A phenylalanine on a loop of the target, a DUF4166 domain-containing protein from Campylobacterales, lay amid a largely hydrophobic site formed mainly by loops and a neighbouring helix. The starting design was an 84-residue minibinder that met this site with three helices and a loop. All structures and effects described here were computed, and none was measured in the laboratory.

Target sequence: MTLYERILGDEFSKLPPLIQKMHIYEGSNLLKGVVEIERGKALIAKVLNFLMKLPKEQSNALLSLELKAKKEKELWRRTFGKDTFLSTQYQSGKQMVEQMGLLKMYFDVYVENERLYTVLDRTTFLGLSVSKAFQVHISSIVKEKNEKVEFAVKVRTFSSKVVINYNGVIEL

Starting binder sequence: SSRRRRLLRQLERVLLLAADDDEEREGADDDDDDDIDFDDLAARFARGDASGDSDSDDDAAGHYRRRERRIADKLLAVLAAIAQ

Predicted starting complex, target first:
């Protein structure tokens, strides 16, 4: 059973076949696509993009996504153009945790209308809980359209200003 | 752990300063010319140079440059403390 199969349980079978295929593999998986990356213009957004080392603004950029399945975790290597970002995803109860360096993000993951939703619940930094008053808001949606996998990720500040938006397509 | 809590609070204060600066800069100003140079900030951090230059510009443009420099200096200090 893969990470997303364990987290979603019976809901996993409600996903479209292409989205299930992304998350049903053993060993490593390489996915390719394209992405549009839009950054927020406010100073707070620029500071957050810098601190979290998020990708630069890019139009029609090449996306490479390398997934390595381990028994209890997935290693994720995302490449946007020439910029590479590493993270680890694992299960904590019914939540998915994504760890990027000293930052741990606890996501609620669910299926609705044949779409995969991921929404940030809480964050720890240096092992300490980040107050909801300073937490960024992250949400994502993954859907199947025209025999391709489309995704959107939105990151906003605690004051609802855009930090970064990703919109892309993954070819399977 | 009290050190980690101080670092988190310092980071949160920098975020508040950045958020307040955005509200005070509403208008027709060209923000790109006066924005923090994050490439320079990254280079200063890599060299271990956390000292800021003094600037006594007293006009309205000097006010905004001084606020941005304060935010950049505090950001550098937090990053340096995290790296220790």

All changes were made in the binder. Each design was built on and compared with the parent, the best design up to that point.

## Design 1: E12Y and D22V

Both changes fell in helix 1, where E12 packed against target F134 and D22 hydrogen-bonded to the backbone of target L43 and I44. Predicted binding was greatly reduced, and no reliable pose emerged. Valine cannot form side-chain hydrogen bonds, which may have contributed.

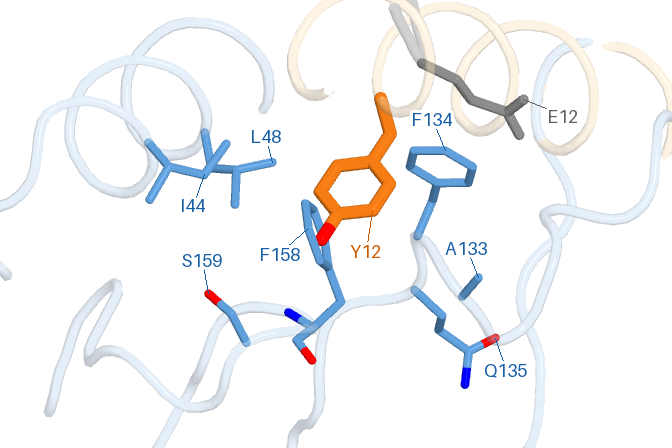
E12Y overlaid on the parent's pose near target F134 and F158, with the old side chain gray, the new one orange and target residues blue. In every panel, a dashed line is a polar contact in that particular model; the discussion ignores those that don't recur across predictions.

## Design 2: R5I and L8A

R5 and L8, in helix 1, both rested on target L128. The modelled interface deteriorated sharply, leaving the binder's placement uncertain. Shortening both side chains probably left this hydrophobic loop poorly covered.

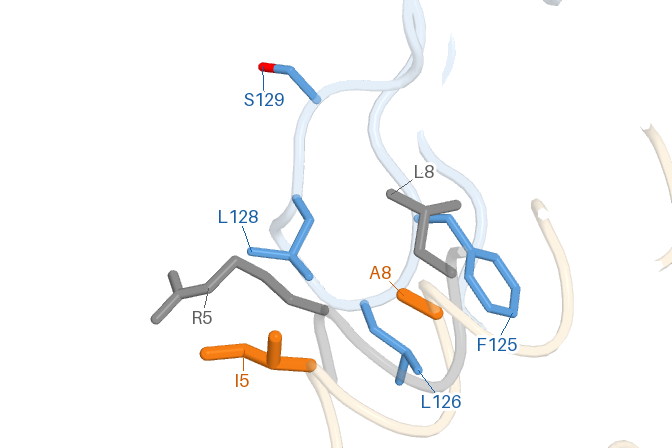
L8A and R5I beside target F125, L126, L128 and S129.

## Design 3: E12S and D22T

Small hydroxyl-bearing residues replaced E12, on target F134, and D22, at the backbone of target L43 and I44. The result was a large predicted loss with no dependable pose. Polarity alone apparently could not substitute for the reach or charge of these acids.

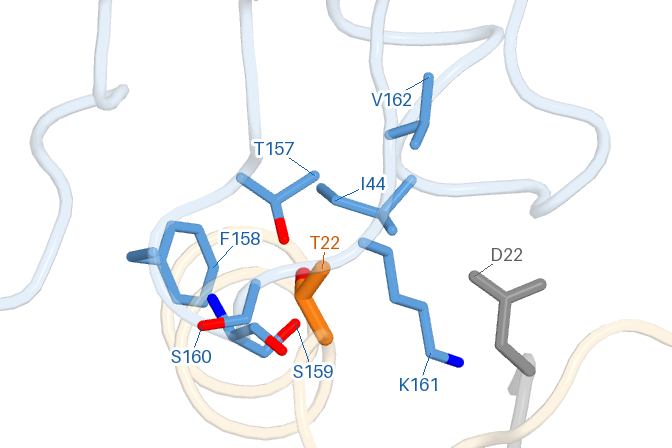
D22T overlaid on the parent's pose near target I44, F158 and K161.

## Design 4: F38W and L75F

F38 in helix 2 packed against target K46, V47 and F50, and L75 in helix 3 against target V47, F50 and L51. The design underperformed badly in silico and could not be placed with confidence. Two larger side chains may have crowded the same face of the target helix.

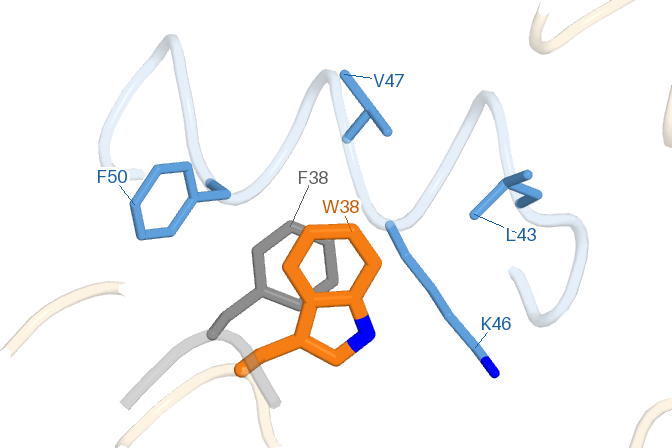
F38W beside target L43, K46, V47 and F50.

## Design 5: E68V and I82A

In helix 3, E68 had no persistent target contact, while I82 lay against target F125. Predicted binding improved, and this design became the parent. V68 packed on target L43, and A82 on target L126. Binder L8 gained target F125 and V130, and E12 hydrogen-bonded to the backbone of target S131, although D22 lost its hold on target L43. Valine plausibly suited that leucine better than an acid did, and alanine may have let helix 1 settle differently, but the two effects were not separated.

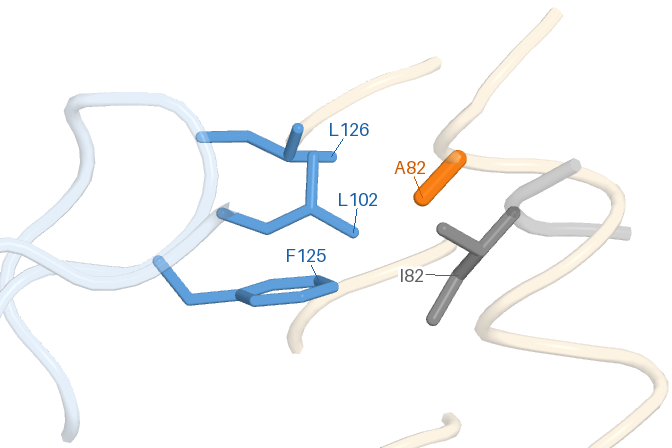
I82A beside target L102, F125 and L126.

## Design 6: R4F, D39Y and I71L

R4 in helix 1 packed on target L126 and L128 and hydrogen-bonded to the L126 backbone. D39 in helix 2 only grazed target F50 and K56, as I71 in helix 3 did target L43 and V47. The changes were predicted to destabilize the complex severely, and no pose was trustworthy. Phenylalanine lacks arginine's hydrogen-bond donors and flexibility, though any of the three could have been responsible.

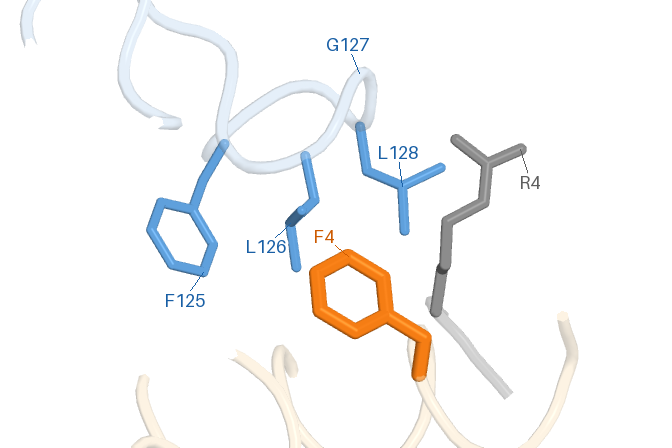
R4F beside target F125, L126, G127 and L128.

## Design 7: R4H, D22W and D30E

In the parent, R4 lay on target L126 and L128, D22 formed a salt bridge with target K161, and loop residue D30 brushed target K41. A large predicted loss followed, without a settled pose. Tryptophan could not have kept the salt bridge, and histidine may have been too short to replace arginine.

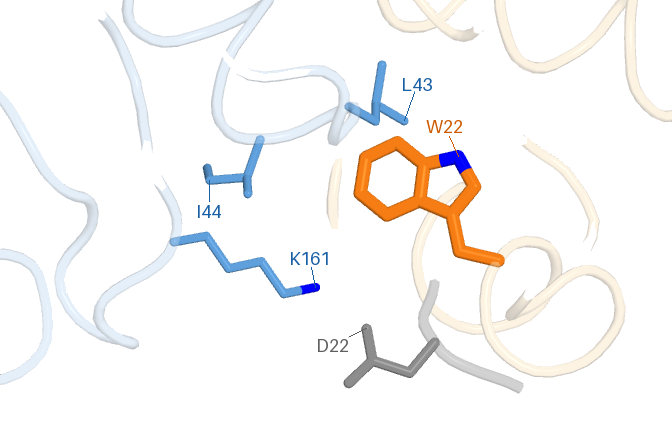
D22W overlaid on the parent's pose near target L43, I44 and K161.

## Design 8: I36F and V68M

Loop residue I36 packed on target K46, and V68 on target L43. Predicted binding was essentially unchanged, and the parent was retained. F36 and M68 kept the same partners, while new contacts elsewhere, including a salt bridge from D37 to target K56, brought no net benefit. Both positions seemed to tolerate a larger hydrophobic side chain.

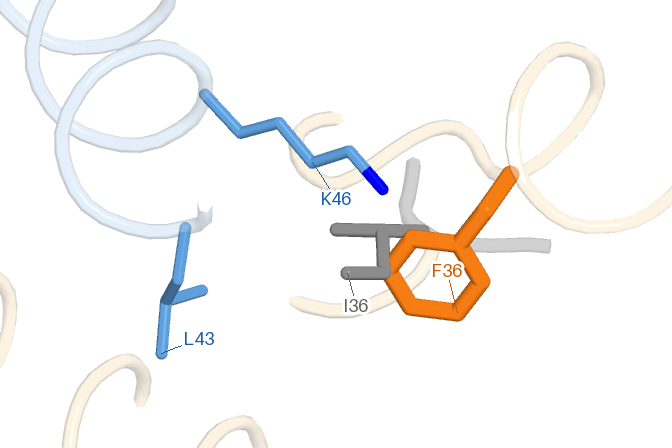
I36F beside target L43 and K46.

## Design 9: L8F and D39E

L8 sat against target F125, L128 and V130, whereas D39 hardly reached target F50 and K56. The modelled interface deteriorated greatly. F8 added target S129, and E39 packed on target F50 and formed a salt bridge with target R39. However, binder L7 lost target L126, L15 lost target F158, and E12 lost its bond to the target S131 backbone. The bulkier ring may have displaced helix 1, outweighing the local gains.

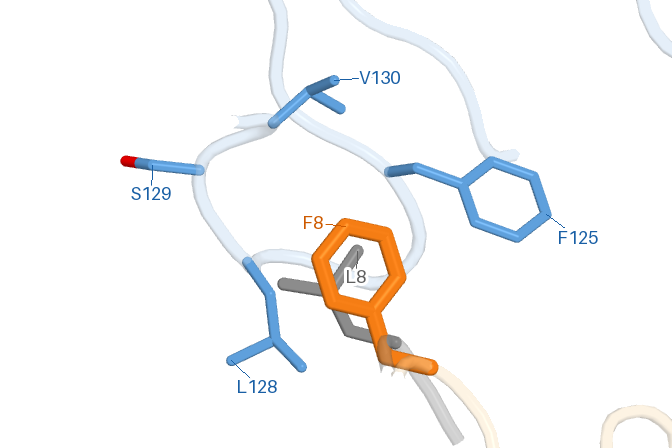
L8F beside target F125, L128, S129 and V130.

## Design 10: E12S and A19M

E12 bonded to the target S131 backbone and packed on target F134, while A19, further along helix 1, lay against target I44 and F158. This design fell far below the parent in silico and had no credible pose. Serine was probably too short for the bond, and methionine possibly too long for alanine's space.

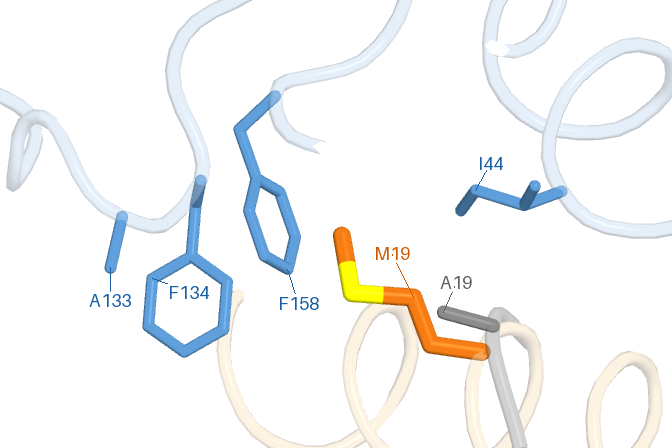
A19M beside target I44, A133, F134 and F158.

## Design 11: Y64L and L75F

In helix 3, Y64 made only glancing contact with target L43, and L75 packed on target F50. Predicted binding was heavily reduced, with the pose unresolved. L75F had also featured in design 4, suggesting that a ring fitted poorly here, although it was never tested alone.

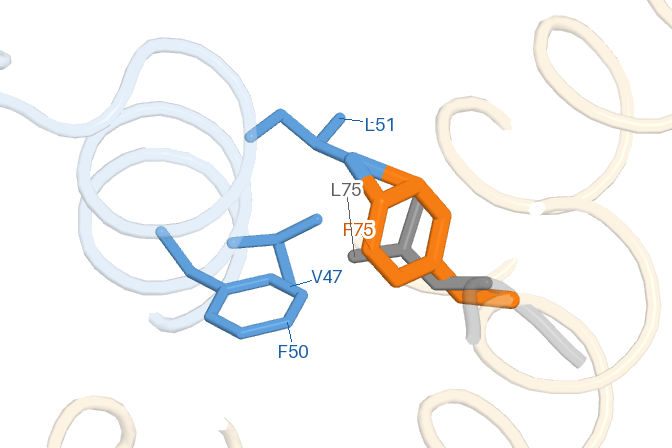
L75F beside target V47, F50 and L51.

## Design 12: E12D and R25H

E12 engaged target S131 and F134, while R25, also in helix 1, had no lasting partner on the target. The pair was predicted to destabilize the complex strongly, and no reliable pose remained. Aspartate keeps the charge but is one carbon shorter, so reach may have mattered, though R25H could also have contributed.

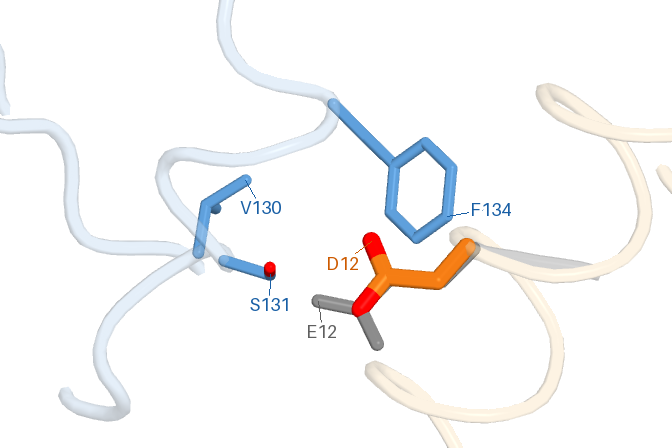
E12D beside target V130, S131 and F134.

## Design 13: L8K and L15A

L8 covered target F125, L128 and V130, and L15, two turns along helix 1, covered target I44, F134 and F158. The predicted loss was large and the binder's position uncertain. The changes probably put a charge into one hydrophobic patch and left a cavity in the other.

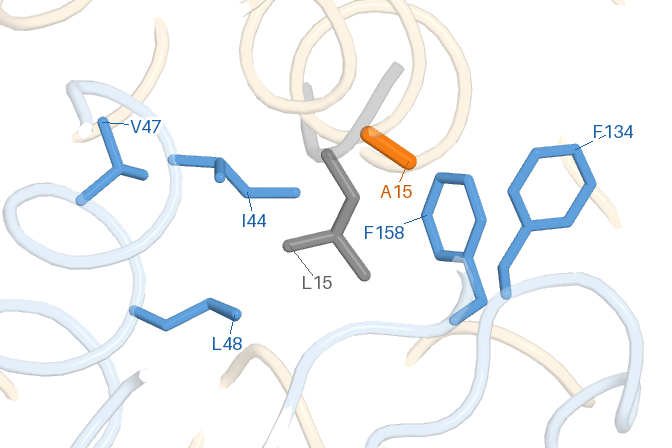
L15A beside target I44, V47, L48, F134 and F158.

## Design 14: L15F, A42V and V78I

L15 packed on target I44, F134 and F158, A42 in helix 2 skimmed target F50, and V78 in helix 3 rested on target F125. The design outperformed the parent in silico and replaced it. F15 kept the leucine's partners and also reached target V47, L48 and L51. V42 packed on target F50, whereas I78 touched target F125 only lightly. Binder D37 and D39 formed salt bridges with target K56 and R39, respectively. Fuller filling of the hydrophobic pocket by F15 was a plausible explanation, but no change was isolated.

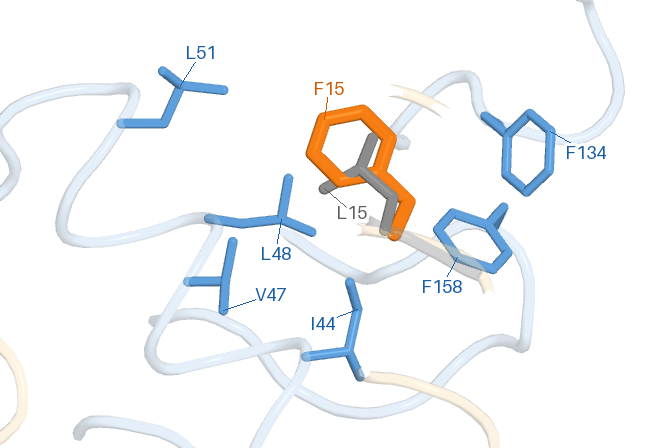
L15F beside target I44, V47, L48, L51, F134 and F158.

## Design 15: D21V and R69Y

D21 in helix 1 lay at the fringe of target L43 and K161, and R69 in helix 3 made no steady target contact. The modelled interface improved, and both changes were carried forward. V21 packed on target L43, while binder D22 regained its packing on target A42 and L43 and its bond to the L43 backbone. A nonpolar neighbour probably suited that leucine better than a carboxylate. Y69 stayed off the target, so contacts did not explain any part it played.

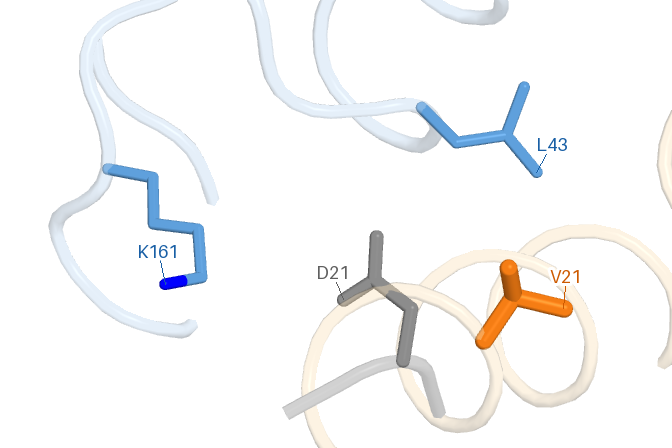
D21V beside target L43 and K161.

## Design 16: R5A, E12R and A18P

Along helix 1, R5 packed on target L128, E12 hydrogen-bonded to the side chain and backbone of target S131, and A18 lay on target L43 and I44. Predicted binding was drastically reduced, and no convincing pose was found. Arginine could not accept glutamate's hydrogen bonds, and proline may have distorted the helix.

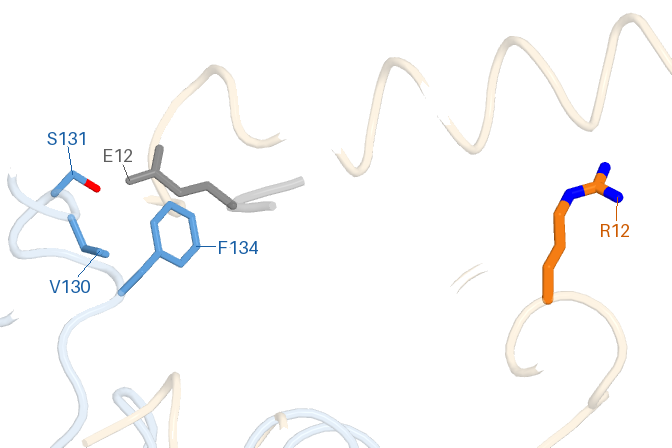
E12R overlaid on the parent's pose near target V130, S131 and F134.

## Design 17: R4N, L8F and F15Y

R4 and L8 lay along the target's F125 to V130 stretch, and F15 filled the pocket between the target helix and target F134 and F158. The outcome was a predicted loss, and the parent stood. N4 bonded to the target L126 backbone but lost target L128, while F8 kept the leucine's partners. Y15 bonded to the target A133 backbone but gave up target V47, L51 and F158. The hydroxyl may have drawn the ring out of its pocket. As in design 9, L8F coincided with binder L7 leaving target L126 and E12 leaving target S131.

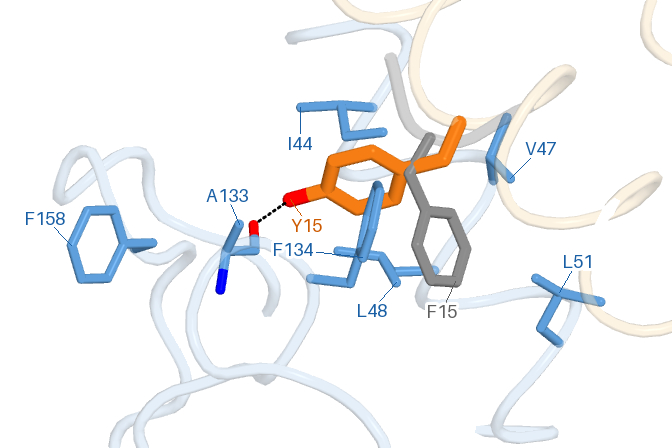
F15Y beside target I44, V47, L48, L51, A133, F134 and F158.

## The resulting binder

Design 15 was the best overall, combining L15F, D21V, A42V, E68V, R69Y, V78I and I82A. Its interface was confidently modelled, and it far outperformed the starting design in silico.

Final binder sequence: SSRRRRLLRQLERVFLLAADVDEEREGADDDDDDDIDFDDLVARFARGDASGDSDSDDDAAGHYRRRVYRIADKLLAILAAAAQ

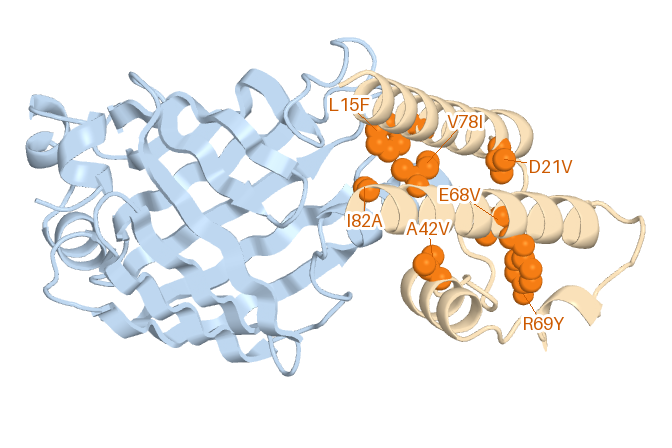
The final complex, with the target pale blue, the binder pale orange and side chains that differ from the start as orange spheres.

## What the predictions favored

The predictions favored a hydrophobic face on binder helix 1, with phenylalanine at 15 in the pocket lined by target I44, V47, L48, L51, F134 and F158. Leucine at 8 suited the target F125 to V130 stretch, alongside R4 and R5, and alanines at 18 and 19 fitted against target I44. Valines at 21 and 68 covered target L43, while binder F38, V42, L75 and L79 gathered around target F50.

Polar contacts bordered this core. The favored model had glutamate at 12 bonding to target S131, aspartate at 22 bonding to the target L43 and I44 backbone, and aspartates at 35, 37 and 39 pairing with target K46, K56 and R39.

The predictions argued against replacing E12, D22, R4 or L8, putting alanine or tyrosine at 15, adding bulk at 19, 38 or 75, and placing proline in helix 1. Because every design combined changes, these position-by-position preferences remained inferences.